Student: This site on a gammaproteobacterial DUF4124 domain-containing protein mixes charged side chains with exposed hydrophobic ones. How does a minibinder cover the greasy parts without stranding polar groups away from water?

The target sequence is: MCIRDSPLPPSTPAPTIQQKPADPEQKAIDDKVKQQVAKEEAERKQFCEETRNNLAQLKNNPRVRVDEGKGELRRLGEEERQERIAKAEKAIQENCR

The starting binder is: SSPAEQIELLQLAIIGVNVLTNLIIAKNLGKKKGRRIIRQVFRRAARQIRRYQRRIRRLQRQL

Co-folded model of the target and the binder:
């Protein structure tokens, strides 16, 4: 039995992926995981749509205003605006492709 | 400034709140404690936007 060129014997061990039938407790766990994954995908998709919209609004509105804490509005400076554009673009690259 | 001009400034401020909120959400997606931060920031943004929207409605009645 120490021969190596002997080929392979066995027919496919067809049942290598054997288990089943589904255990009801394992099915409940699997269903919760599926629900959590679907929820996370929906949240990410919504985030991506909103971020693309906000990016467009930043690019199209150089006069965007911000509230500095007391209800007084100031214009977002151009450097601040470009920084937020760059951060939004990075977030899309990292989360939405 | 006129009521119409004040409405425009408030609409631009709503854009600013949404943008900042989304950037904070982006930094916290997928993190273990990030859901709490996301919830807090979303509630804060919603309160601020509702204040701006009420001011807009008051100003619209002056038109």
């Amino acid at each position: 039995m120490c021969i190596r060129d002997s080929p392979l014997p066995p027919s496919t061990p067809a049942p290598t992926i054997q288990q089943k039938p589904a255990d009801p407790e394992q099915k409940a766990i699997d269903d919760k995981v599926k629900q959590q994954v679907a929820k996370e995908e929906a949240e990410r998709k919504q985030f991506c749509e909103e971020t693309r919209n906000n990016l467009a609004q930043l690019k199209n509105n150089p006069r965007v205003r911000v509230d500095e804490g007391k209800g007084e509005l100031r214009r977002l400076g151009e450097e601040e605006r470009q920084e937020r554009i760059a951060k939004a673009e990075k977030a899309i690259q990292e989360n939405c492709r | 400034s006129s009521p119409a001009e004040q409405i425009e400034l408030l609409q631009l401020a709503i854009i600013g709140v949404n943008v900042l909120t989304n950037l904070i959400i982006a930094k916290n997606l997928g993190k273990k404690k990030g859901r709490r931060i996301i919830r807090q920031v979303f509630r804060r943004a919603a309160r601020q936007i509702r204040r701006y929207q009420r001011r807009i409605r008051r100003l619209q009645r002056q038109l």

Tutor: We can compare each variant with the reference, the best design up to that point. All structures and binding effects here are computed predictions rather than measurements.

Student: In the binder's first helix, Glu8 forms a salt bridge with target Arg63. What does p.Glu8Trp do?

Tutor: It is predicted to weaken binding. No reliable pose emerges, but giving up a charge pair for a bulky neutral ring is a plausible cost.

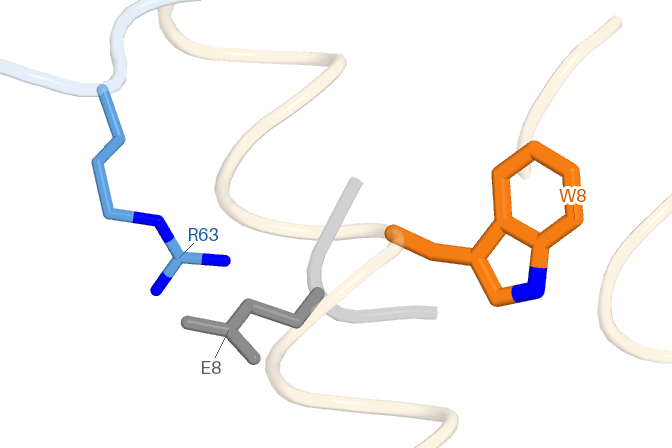
The p.Glu8Trp edit beside Arg63, with the old side chain gray, the new one orange and target residues blue. Throughout, dashed lines are the polar contacts of just the one model drawn; the text follows the consensus of the predictions, so the two can differ.

Student: What about p.Leu9Ser, p.Leu10Lys, p.Asn18Leu and p.Val19Asp together? Leu9 rests on target Arg65, Leu10 grazes target Leu73, Asn18 makes a backbone hydrogen bond with target Asn54, and Val19 meets target Asn54, Leu58 and Arg84.

Tutor: This variant scores below the reference, and its placement is uncertain. A charge beside target Leu58 may be unfavorable, though no edit can be blamed individually.

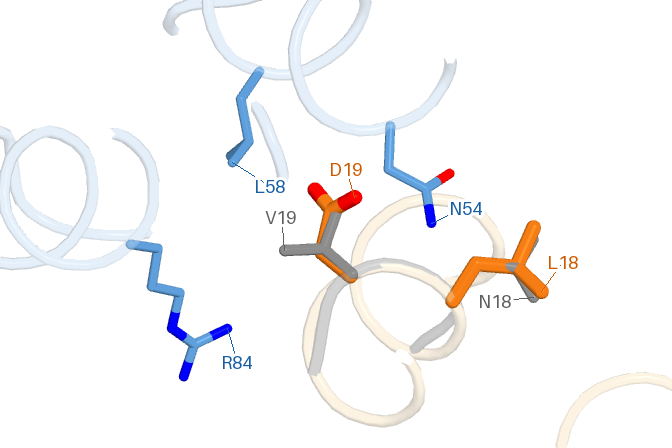
The p.Val19Asp and p.Asn18Leu edits with target Asn54, Leu58 and Arg84.

Student: And p.Val19His alone, at that same patch around target Leu58?

Tutor: It gives a poorer predicted binder, with no dependable contacts to inspect. Histidine may be too large or too polar for the space valine fills.

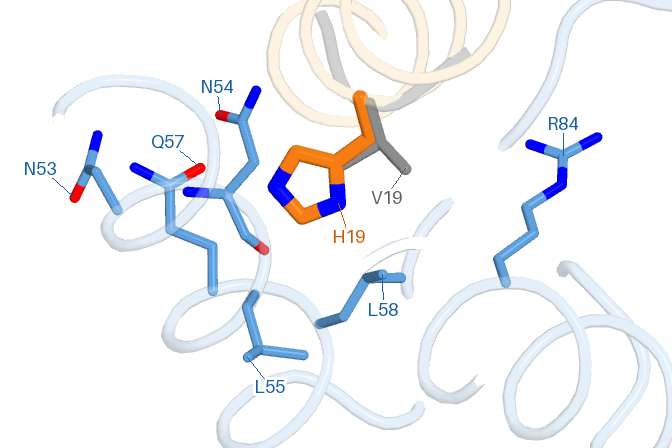
The p.Val19His edit among target Asn54, Gln57, Leu58 and Arg84.

Student: In the binder's second helix, Gln48 hydrogen-bonds to target Asp67. How does p.Gln48Arg fare?

Tutor: Predicted binding weakens. Arginine could in principle pair with aspartate, but the pose is unresolved, so the loss goes unexplained.

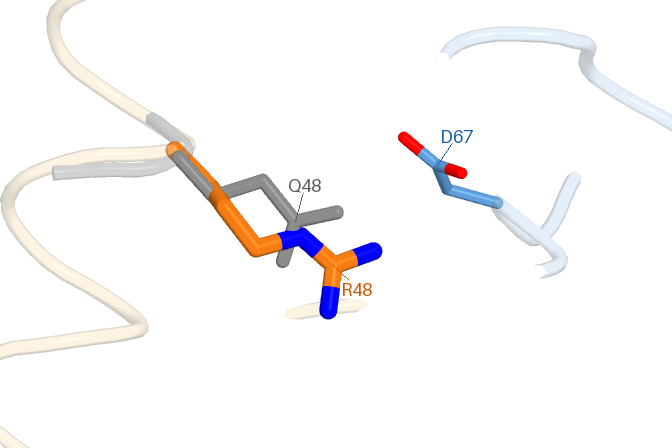
The p.Gln48Arg edit beside target Asp67.

Student: Take p.Glu8Asp, p.Leu9Asp, p.Asn18Asp and p.Leu20Glu. The first three positions contact target Arg63, Arg65 and Asn54 respectively, while Leu20 only brushes target Arg84.

Tutor: This variant scores far above the start and becomes the reference. Asp9 lies against target Arg65 and forms a salt bridge with it, Glu20 pairs with target Arg84, and binder Asn22 gains a hydrogen bond to target Asn54. Asp8 has no steady partner, and Asp18 hardly reaches target Asn54. Matching acids to arginines probably helps, but the credit belongs to the set.

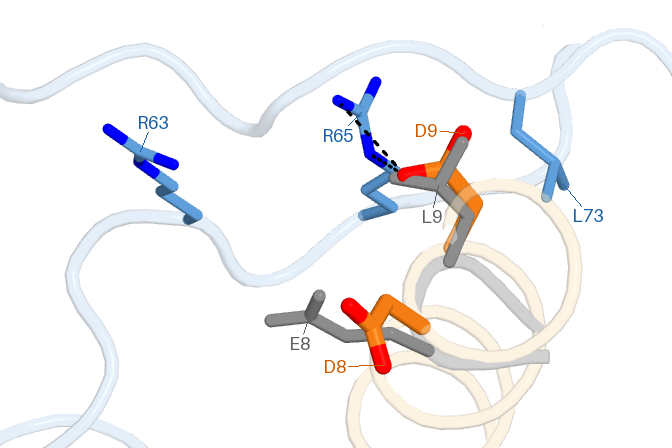
The p.Leu9Asp and p.Glu8Asp edits with target Arg63, Arg65 and Leu73.

Student: Now consider p.Leu12Asn, p.Asn22Ala, p.Leu23Glu and p.Leu29Lys. Leu12 lies along target Asn61 and Arg63 through Arg65; Asn22 touches target Phe47 and Asn54; Leu23 meets target Arg84, Lys87 and Ala88; and Leu29, in the binder's loop, contacts target Phe47 and Asn95.

Tutor: Together they are predicted to weaken binding greatly. With several contacts altered and no trustworthy pose, this variant cannot separate the causes.

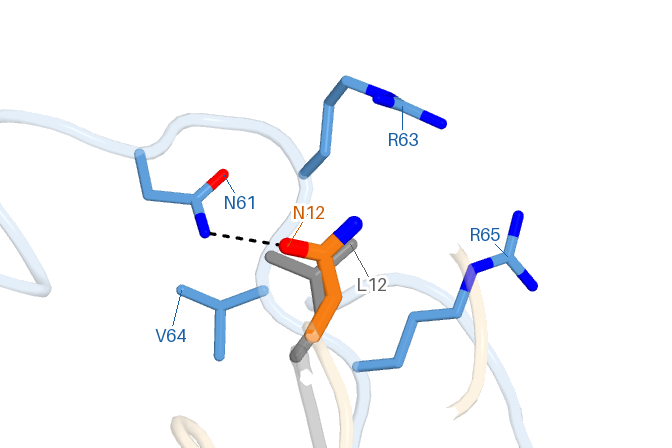
The p.Leu12Asn edit with target Asn61, Arg63, Val64 and Arg65.

Student: What if p.Asn22Ala comes alone, replacing the side chain that leans on target Phe47 and hydrogen-bonds to target Asn54?

Tutor: It scores far below the reference and has no settled pose. Alanine probably lacks the reach and polarity this position needs. This edit could be enough to account for the preceding result.

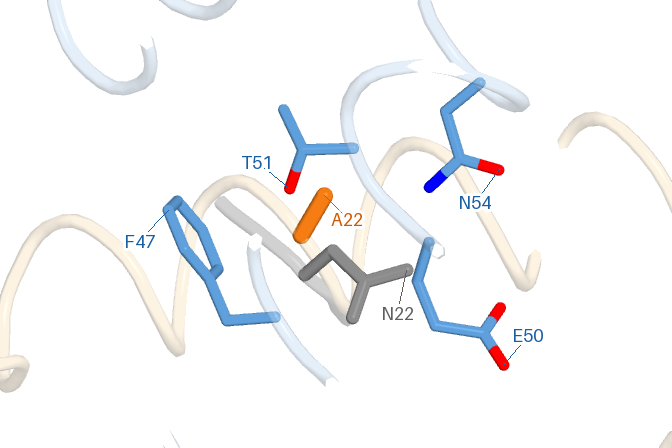
The p.Asn22Ala edit near target Phe47, Glu50, Thr51 and Asn54.

Student: Binder Arg35, in the second helix, makes a salt bridge with target Glu43. What follows from p.Arg35Val?

Tutor: A much poorer predicted binder. Its geometry is uncertain, but a short hydrocarbon side chain cannot keep that salt bridge, which may explain the drop.

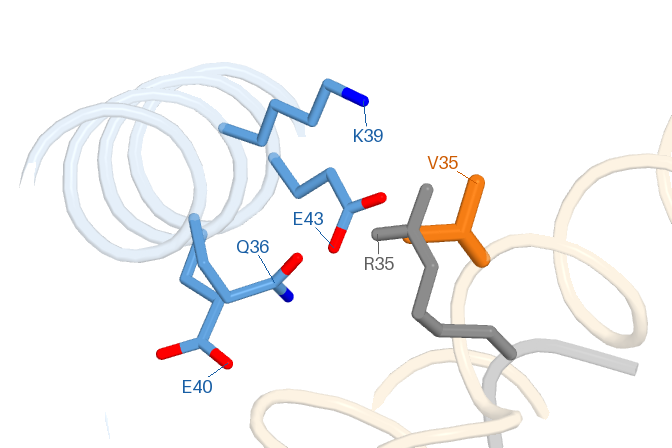
The p.Arg35Val edit facing target Gln36, Lys39, Glu40 and Glu43.

Student: Farther along that helix, Tyr52 hydrogen-bonds to target Asp67. What about p.Tyr52Arg?

Tutor: Modelled binding weakens sharply. Arg52 does form a salt bridge with target Asp67, but binder Gln48 loses its hydrogen bond there, and binder Val19 and Leu23 lose contact with target Arg84 and Ala88 respectively. The new charge pair seems to come at the expense of the wider fit.

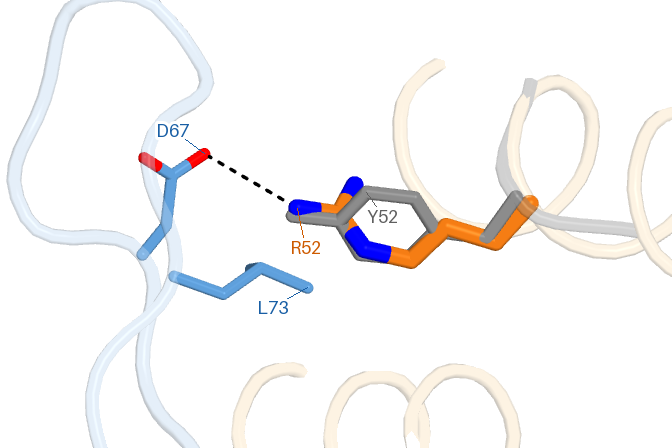
The p.Tyr52Arg edit with target Asp67 and Leu73.

Student: Binder Leu10 has only glancing contact with target Leu73. How does p.Leu10Val compare?

Tutor: It scores far below the reference, with no reliable placement. So slight a contact doesn't explain this. Valine's branching near the backbone might destabilize the first helix.

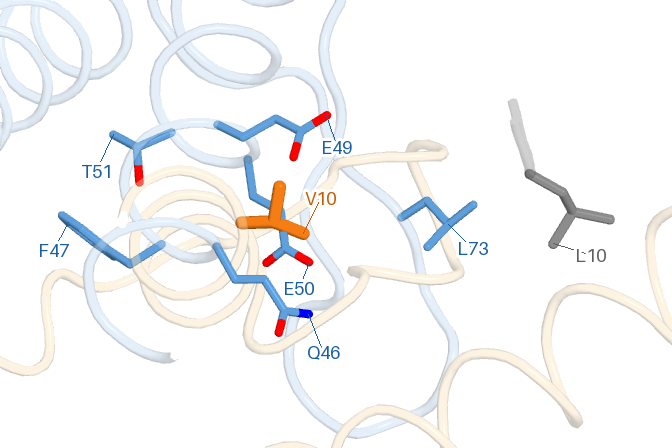
The p.Leu10Val edit, shown with target residues including Phe47, Glu50 and Leu73.

Student: Returning to binder Arg35 and its salt bridge with target Glu43, what does p.Arg35Lys do?

Tutor: It is predicted to weaken binding greatly, leaving the contacts undefined. Since both lysine and valine fall short, charge alone seems insufficient. Arginine's reach and flat, hydrogen-bonding guanidinium group may matter.

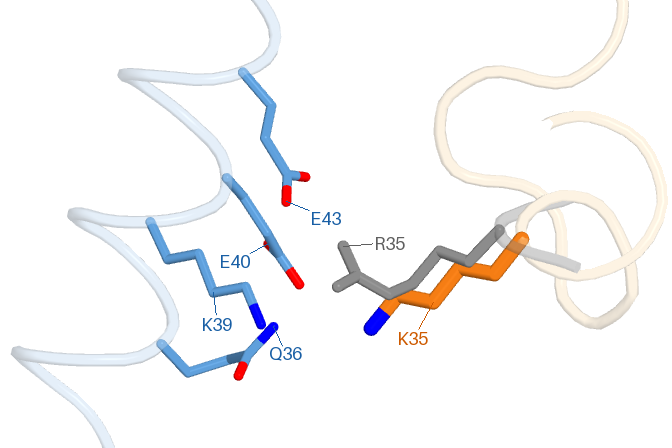
The p.Arg35Lys edit facing target Gln36, Lys39, Glu40 and Glu43.

Student: And p.Leu23Glu by itself, where leucine sits against target Arg84, Lys87 and Ala88?

Tutor: That is a better predicted binder, and the new reference. Glu23 still lies against target Arg84 and Lys87 and adds a salt bridge to the arginine. Binder Asp18 gains a backbone hydrogen bond with target Asn54, binder Asn22 loses its own bond to that residue, and binder Glu20 reaches target Val66. Glutamate likely suits this basic patch because its carbon stem preserves packing while its tip supplies the opposite charge.

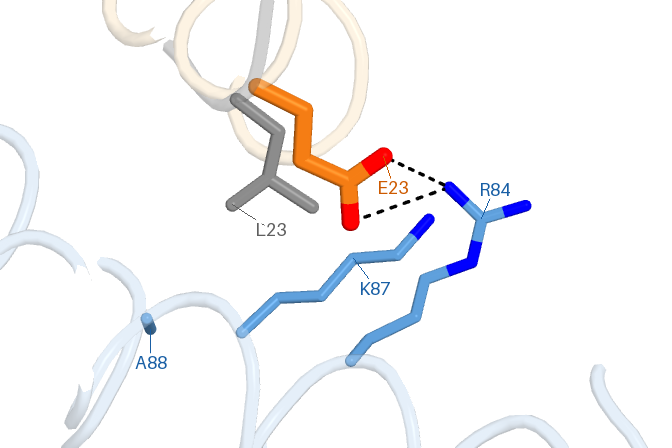
The p.Leu23Glu edit beside target Arg84, Lys87 and Ala88.

Student: Binder Asn22 now simply rests on target Phe47. What happens with p.Asn22Leu?

Tutor: The variant scores far below the reference. Leu22 touches target Phe47 and Thr51, and binder Phe42 picks up target Gln46 and Glu50. However, binder Glu20 and Glu23 lose their salt bridges to target Arg84, and Asp18 its bond to target Asn54. The added packing may pull the binder away from its polar partners.

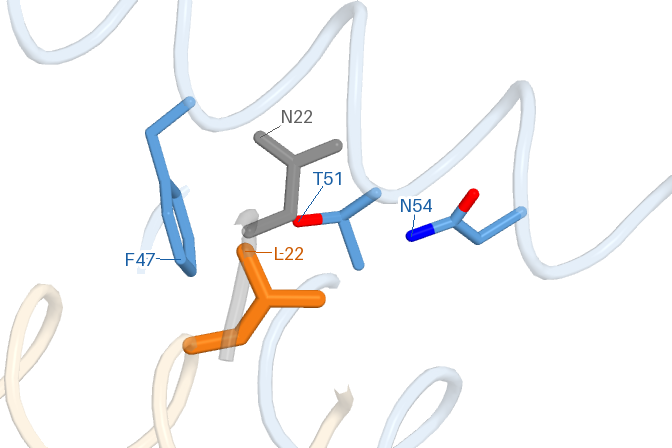
The p.Asn22Leu edit with target Phe47, Thr51 and Asn54.

Student: What of p.Leu12Asn alone? Leucine contacts target Asn61, Arg63, Val64 and Arg65, with a backbone-to-backbone hydrogen bond to the last.

Tutor: It is predicted to strengthen binding and is carried into the reference. Asn12 hydrogen-bonds to target Asn61 while keeping the other contacts, including the backbone bond. Binder Val19 loses contact with target Arg84, and binder Tyr52 its bond to target Asp67, but a polar partner for this target loop apparently outweighs both losses. Like p.Leu23Glu, this edit also appears in a losing combination, so a group's result need not apply to each member.

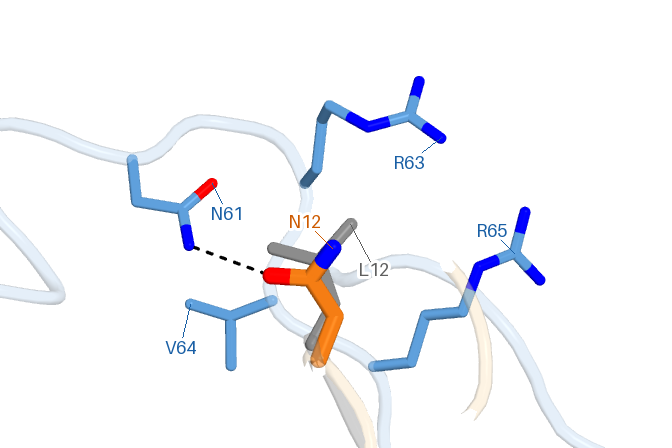
The p.Leu12Asn edit alongside target Asn61, Arg63, Val64 and Arg65.

Student: With binder Asn22 still against target Phe47, how does p.Asn22Glu do?

Tutor: It scores about level with the reference, which keeps asparagine. Glu22 touches target Phe47 and Glu50. Taken with alanine and leucine, this suggests the position prefers a polar side chain with some reach.

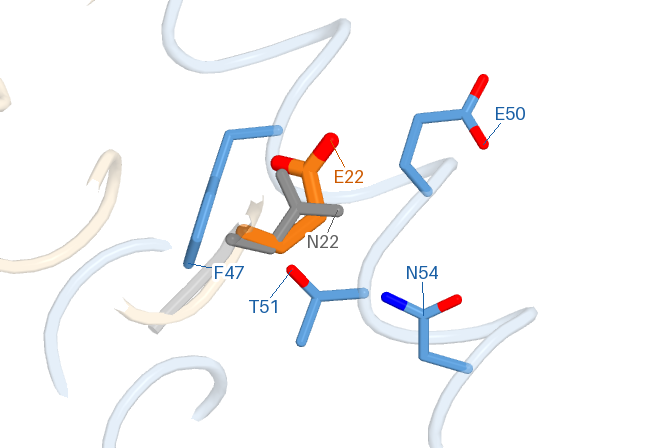
The p.Asn22Glu edit near target Phe47, Glu50, Thr51 and Asn54.

Student: Suppose p.Asp9Ala, p.Asn12Gln, p.Glu20Tyr and p.Leu29His come together. Asp9 and Glu20 pair with target Arg65 and Arg84, Asn12 bonds to target Asn61, and Leu29 touches target Phe47 and Asn95.

Tutor: The result is a far poorer predicted binder without a convincing pose. Removing the acids is a plausible cause, though the other edits may contribute.

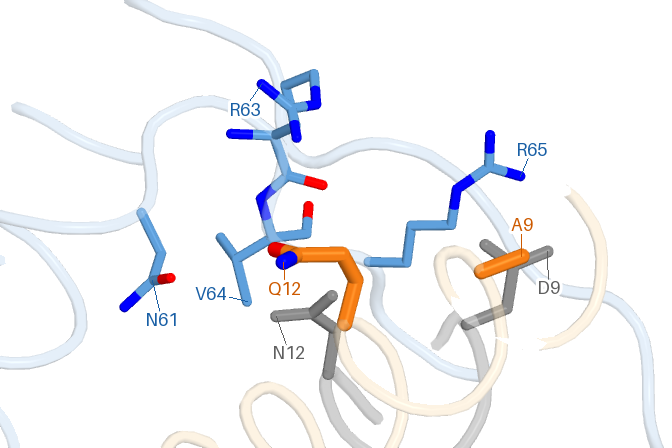
The p.Asn12Gln and p.Asp9Ala edits with target Asn61, Arg63, Val64 and Arg65.

Student: How about p.Asp8Gln, p.Val19Leu, p.Glu20Leu and p.Asn22Ala? In this reference, Asp8 pairs with target Arg63, Val19 meets target Asn54 and Leu58, Glu20 contacts target Val66 and Arg84, and Asn22 rests on target Phe47.

Tutor: Predicted binding weakens greatly, and the new contacts cannot be assigned. Lost charge pairs may add to the cost of alanine at binder position 22, but their shares are unknown.

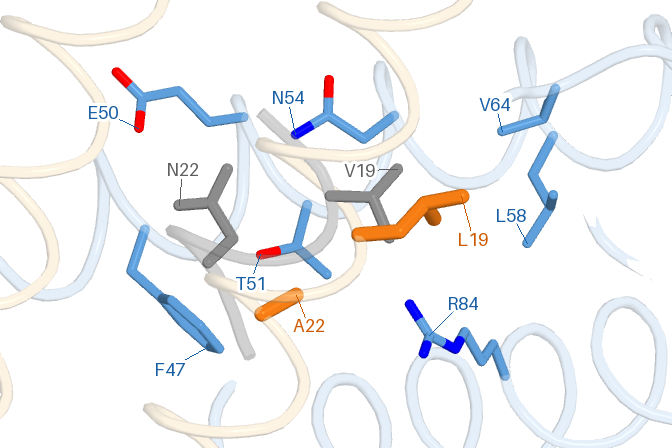
The p.Val19Leu and p.Asn22Ala edits amid target Phe47, Asn54, Leu58 and Arg84.

Student: Which design ranks highest overall?

Tutor: The one carrying p.Glu8Asp, p.Leu9Asp, p.Leu12Asn, p.Asn18Asp, p.Leu20Glu and p.Leu23Glu. It scores far above the start, and its interface is predicted with confidence.

Its sequence is: SSPAEQIDDLQNAIIGVDVETNEIIAKNLGKKKGRRIIRQVFRRAARQIRRYQRRIRRLQRQL

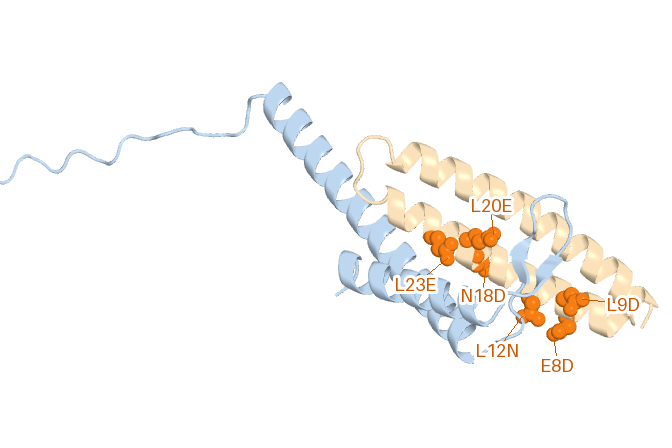
The whole final complex, with the target pale blue, the binder pale orange and side chains that differ from the start as orange spheres.

Student: So what does this target want from a binder?

Tutor: The predictions favor acids along the first helix facing the target's arginines: Asp8 at Arg63, Asp9 at Arg65, and Glu20 and Glu23 at Arg84, though only Glu23 shows its benefit in isolation. They also favor binder Asn12 against the target loop at Asn61, and binder Arg35 opposite target Glu40 and Glu43.

Nonpolar contacts fill out the modelled interface: binder Ala13 on target Leu73, Ile15 on target Val64, compact Val19 on target Leu58, and Ile25, Ala26 and Leu29 around target Phe47. Beside that ring, binder position 22 does best with asparagine or glutamate.

In the binder, the predictions disfavor tryptophan at 8, valine at 10, histidine at 19, alanine or leucine at 22, lysine or valine at 35, and arginine at 48 or 52. They favor a new charge pair or hydrogen bond where most of the surrounding fit survives.